The target was a putative transcription factor interactor and regulator of the LisH family, from Medicago truncatula.

Target sequence: MANNNSKEHVIFSVLQYLDDAGLKETVHTIERESGLYFDKEYFEDMILKGMWDEAEKYLSGFTKVEDNSHSTKIFFELRKQKYLEALVSNDRAKASNILMTDLIIFRSKSEALFKDLTHLLTIDNIRDHSLLSTYQDANSGRKNVMDEIKKVIKKNPKLDGKLNFPAIESQRLRRLLSERFHTYFLNLS

Starting antibody Fv, numbered sequentially along each chain: VH: EVQLQQSGAELVKPGASVKLSCKASGYSFTFFYIHWVKQRPGRGLEWIGRINSDGINIKYNLKFKSKATLTVDKPSSTAYMQLSSLTSEDSAVYYCAREDWDDFDALQYWGQGTTLTVSS VL: QAVVTQESALTTSPGETVTLTCRSSTGAVKNGYLLNWVQEKPRHLFTGLIGGVEDRFPGVPARFSGSLIGNKAALTITGAQTEDEAIYFCALVYGDDWVFGGGTKLTVL

All structures and outcomes here came from computational prediction, and none was measured in an experiment.

The first step combined heavy-chain T30I and I56Y. T30 had no steady target contact, and I56 only grazed target H119. The variant ranked far below the starting design and could not be placed confidently on the target. The sparse original contacts did not explain so large a loss.

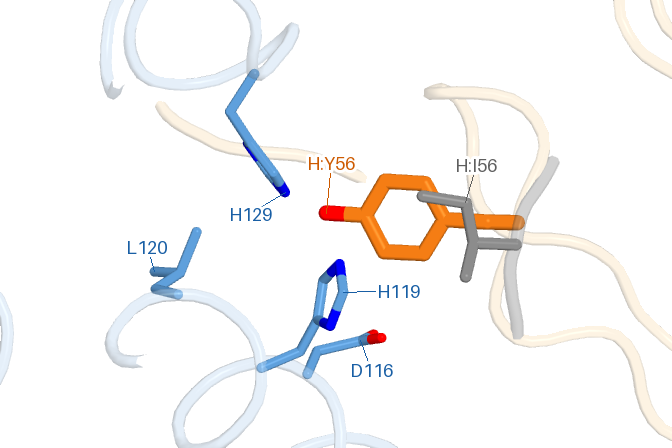
Heavy-chain I56Y overlaid on the earlier pose near target D116, H119, L120 and H129, with the old side chain gray, the new one orange and target residues blue. Dashes in these pictures mark polar contacts in a single prediction; the text goes by what most predictions agree on, which may be fewer bonds.

Heavy-chain D54G and F104I came next. D54 had hydrogen-bonded to target H129 and S130, while F104 lay against target F76, K109 and L113. Predicted affinity fell sharply, and no reliable pose emerged. Glycine has no side chain to make those bonds, and isoleucine may have covered the hydrophobic patch less well than a ring.

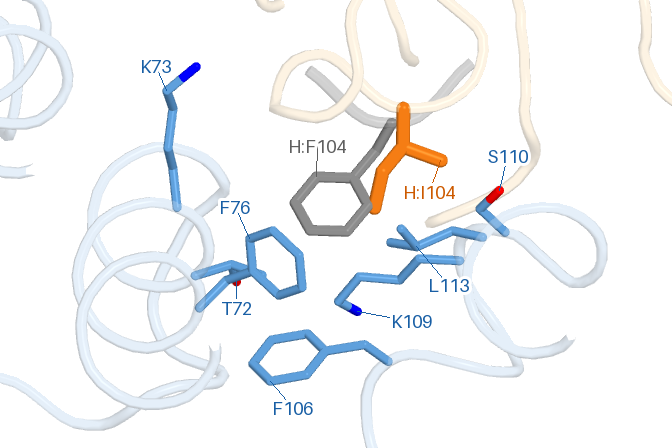
Heavy-chain F104I overlaid on the earlier pose among target T72, K73, F76, F106, K109, S110 and L113.

Heavy-chain R50Y and D54Q changed an arginine resting on target A112 and the same hydrogen-bonding aspartate. The rank was essentially unchanged, so the starting design stayed. Y50 still met A112, Q54 kept the bond to target S130, and light-chain Y33 gained contacts with target S69 and T72. Neither original charge appeared essential.

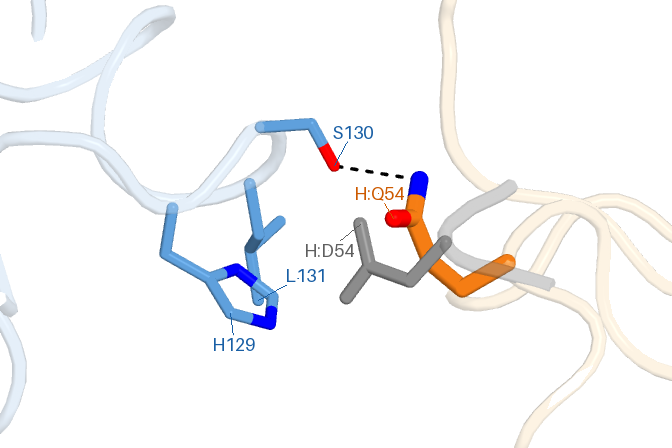
Heavy-chain D54Q beside target H129, S130 and L131.

Heavy-chain D103Q replaced a salt-bridge partner of target K73. Predicted binding held about level, and the replacement was not kept. Q103 scarcely reached K73, so the bridge was probably dispensable, or offset by new contacts elsewhere with target S110 and S130.

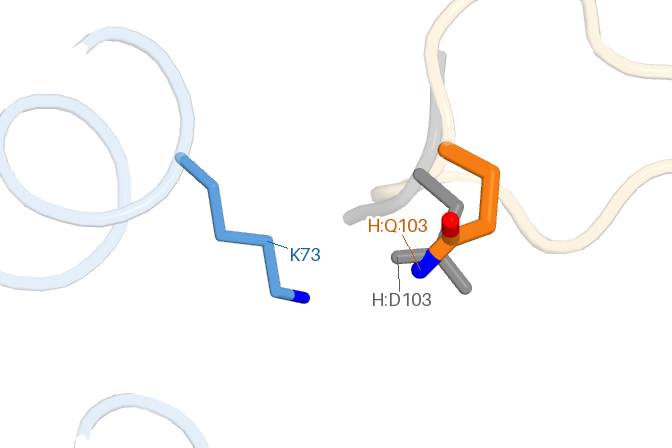
Heavy-chain D103Q beside target K73.

The next step paired heavy-chain Y33F and D102F. Y33 had hydrogen-bonded to target D116 and the backbone of A112 and L113; D102 bonded through its backbone to target K73, near the acidic E77 and E148. This was a poorer predicted binder, with an uncertain pose. Losing the tyrosine hydroxyl may have outweighed any relief of charge repulsion.

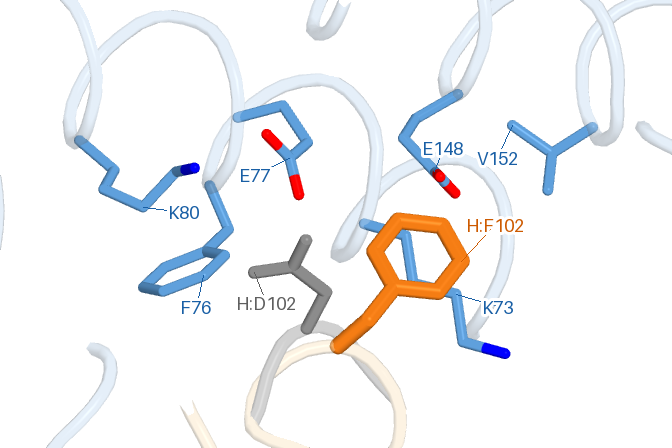
Heavy-chain D102F among target K73, F76, E77, K80, E148 and V152.

Heavy-chain T30V and I56R revisited the threonine without a steady partner and the isoleucine skimming target H119. Predicted binding was much weaker, and no pose was trustworthy. As before, either a larger residue at 56 or loss of the threonine hydroxyl could have been responsible.

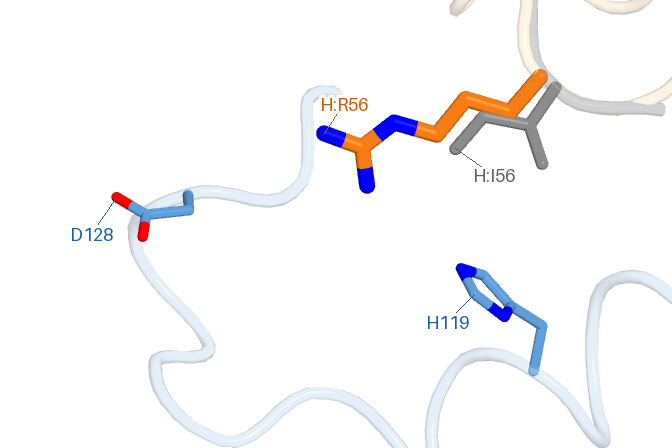
Heavy-chain I56R overlaid on the earlier pose near target H119 and D128.

Heavy-chain F31L came with light-chain G32N. F31 had rested against target D116, H129 and L131, whereas G32 had no steady contact. The variant ranked higher and became the running best. L31 kept the same partners, N32 remained unengaged, and heavy-chain D105 gained a hydrogen bond to target S110. Leucine may have let the interface settle better, though an indirect effect of N32 was also possible.

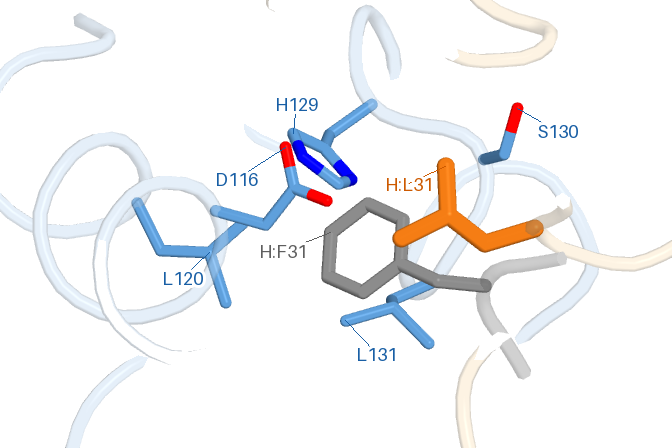
Heavy-chain F31L beside target D116, L120, H129, S130 and L131.

On that background came heavy-chain I56F and N57I. I56 now leaned on target H119, and N57 hydrogen-bonded to target D116 and the A112 backbone. The pair was predicted to destabilize the complex greatly, leaving no convincing pose. Isoleucine's inability to make the amide's bonds was a plausible cause, as was added bulk at 56.

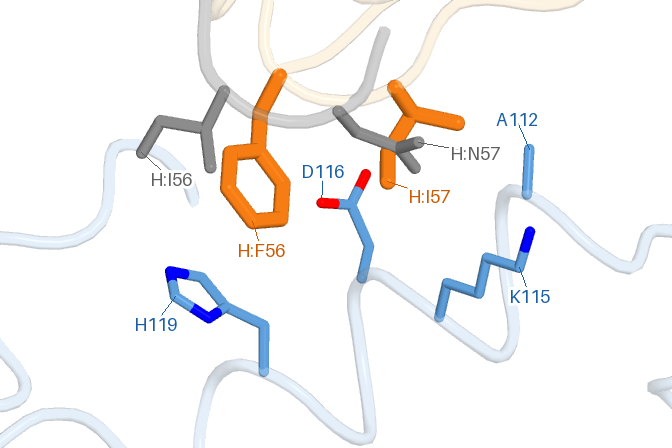
Heavy-chain N57I and I56F near target A112, K115, D116 and H119.

Heavy-chain D105N and light-chain G95K altered the aspartate bonded to target S110 and a glycine just within reach of target E111. Predicted affinity rose, and both replacements were carried forward. N105 bonded to the backbone of target K109, perhaps because an amide can donate a hydrogen bond where a carboxylate cannot. K95 only brushed E111, but their opposite charges may also have helped.

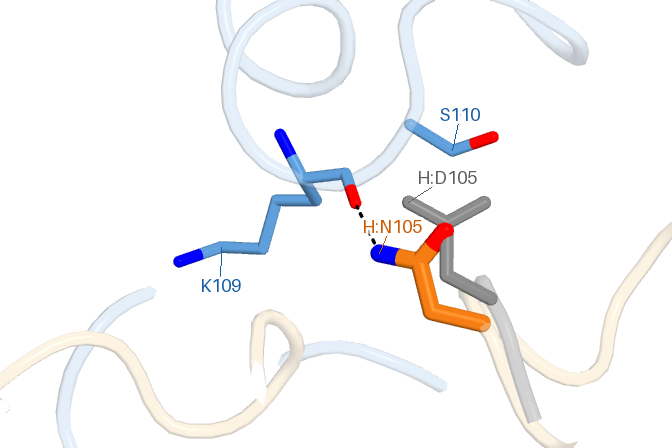
Heavy-chain D105N beside target K109 and S110.

Heavy-chain N57G and F104L followed. N57 still bonded to target A112 and D116, and F104 nestled among target T72, F76, F106, K109 and L113. The result ranked far lower than the running best and lacked a dependable pose. Loss of the amide, the aromatic face or both probably undermined the fit.

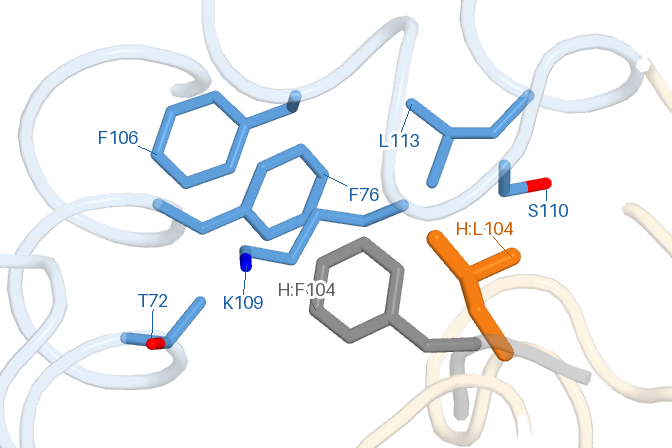
Heavy-chain F104L overlaid on the earlier pose among target T72, F76, F106, K109, S110 and L113.

Another step joined heavy-chain R50L to light-chain Y33N. R50 had touched target A112 near the like-charged K115, while the tyrosine contacted target K109 and bonded to the S69 backbone. Predicted binding was weaker. L50 hardly reached A112 and N33 had no steady partner, suggesting that the shorter side chains gave up packing that new bonds elsewhere did not repay.

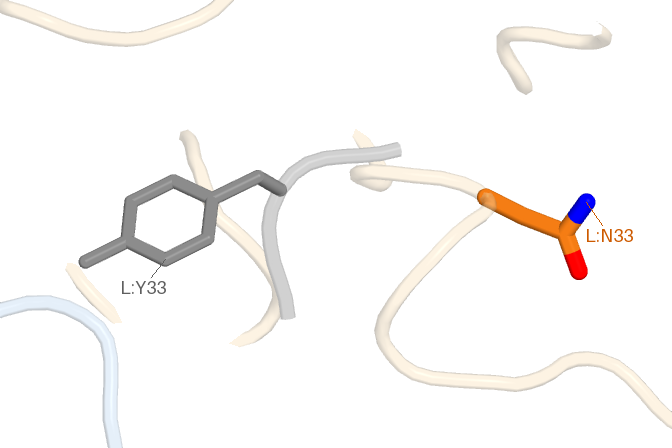
Light-chain Y33N, with the old binder overlaid on the new pose and no target residue close enough to draw.

Heavy-chain N52F and N105G replaced asparagines that bonded to target D116 and the K109 backbone, respectively. The variant was a much poorer predicted binder, and its placement was unresolved. Both amides were gone, and a bulky nonpolar ring probably suited the charged D116 badly.

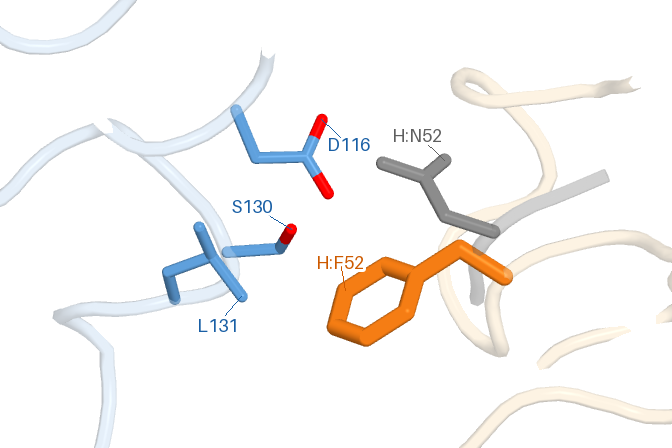
Heavy-chain N52F near target D116, S130 and L131.

Heavy-chain R50E and D102Y changed the arginine on target A112 and an aspartate that by now formed a salt bridge with target K73. Predicted affinity fell steeply, with no secure pose. Although glutamate might have suited target K115, losing the bridge or the arginine's packing may have cost more.

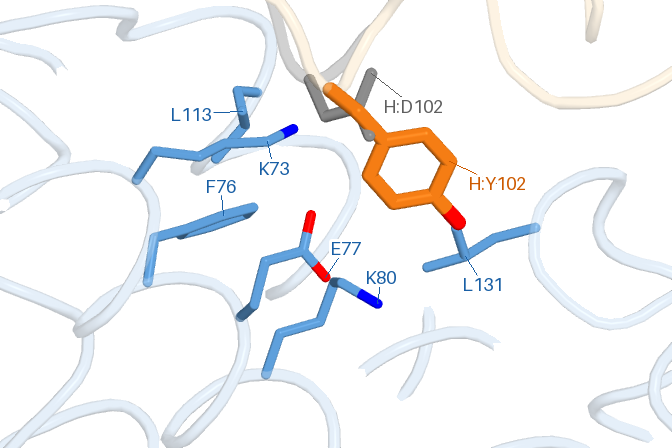
Heavy-chain D102Y among target K73, F76, E77, K80, L113 and L131.

Heavy-chain I56H was tried with light-chain D55L. I56 had lain against target H119, and D55 hydrogen-bonded to target S69. The design ranked far lower and could not be positioned reliably. Leucine could not keep the side-chain bond, and histidine, like the earlier replacements at 56, may have fitted less well than isoleucine.

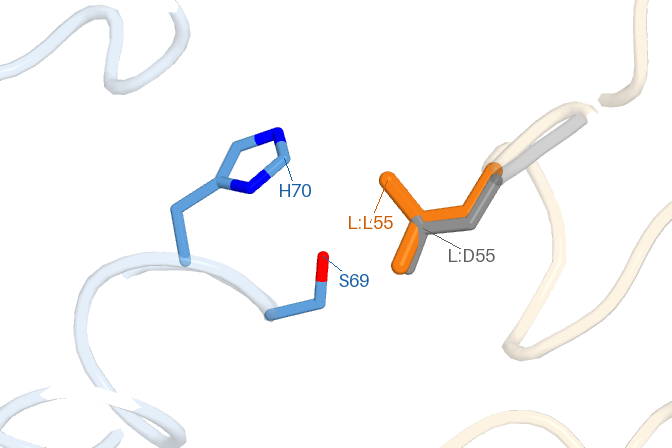
Light-chain D55L overlaid on the earlier pose near target S69 and H70.

Heavy-chain W101F changed a tryptophan lying against target F76, K80, L113, L117 and L131. This replacement alone was predicted to stabilize the complex, and it was kept. F101 retained the hydrophobic partners and gave up K80, suggesting that a smaller, wholly nonpolar ring matched the patch better.

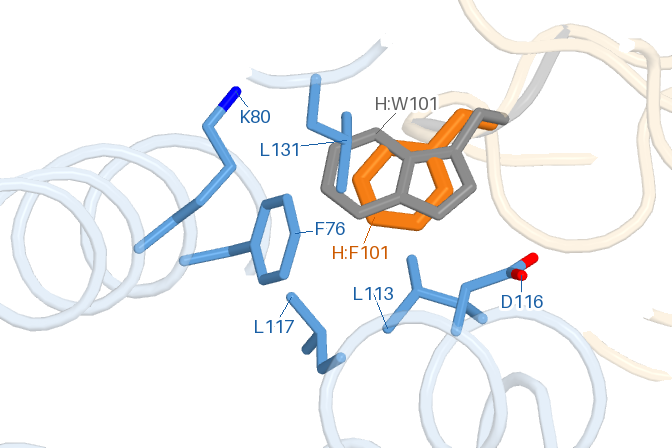
Heavy-chain W101F among target F76, K80, L113, D116, L117 and L131.

That design was the best overall and ranked far above the start. It carried heavy-chain F31L, W101F and D105N with light-chain G32N and G95K.

Final design: VH: EVQLQQSGAELVKPGASVKLSCKASGYSFTLFYIHWVKQRPGRGLEWIGRINSDGINIKYNLKFKSKATLTVDKPSSTAYMQLSSLTSEDSAVYYCAREDFDDFNALQYWGQGTTLTVSS VL: QAVVTQESALTTSPGETVTLTCRSSTGAVKNNYLLNWVQEKPRHLFTGLIGGVEDRFPGVPARFSGSLIGNKAALTITGAQTEDEAIYFCALVYKDDWVFGGGTKLTVL

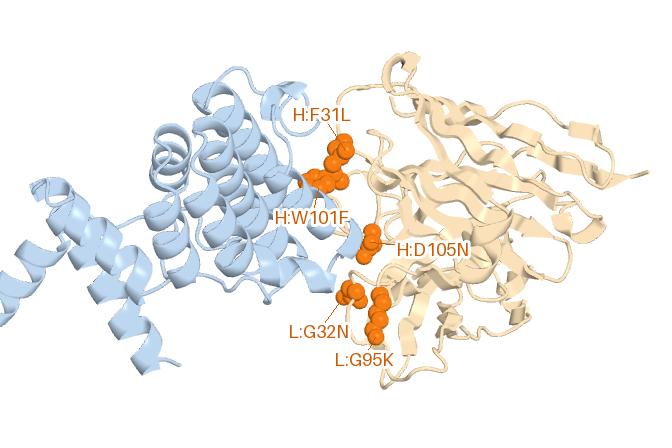
The whole final complex, with the target pale blue, the binder pale orange and side chains that differ from the start as orange spheres.

The predictions favored phenylalanines at heavy-chain 101 and 104 against the hydrophobic surface around target F76 and L113, and hydrogen-bonding side chains at heavy-chain Y33, N52 and N57 around target D116. The higher-ranking designs also had leucine at heavy-chain 31 and a neutral amide at heavy-chain 105, each introduced alongside a light-chain replacement. Glutamine was tolerated at heavy-chain 54 and 103, as was tyrosine at heavy-chain 50.

The predictions disfavored designs that stripped polar groups from around target D116, made heavy-chain 104 aliphatic, made heavy-chain D102 aromatic, replaced heavy-chain I56, or shortened heavy-chain R50 and light-chain Y33 together. Each of these cautions rested on paired replacements; the one gain traced to a single change was phenylalanine over tryptophan at heavy-chain 101.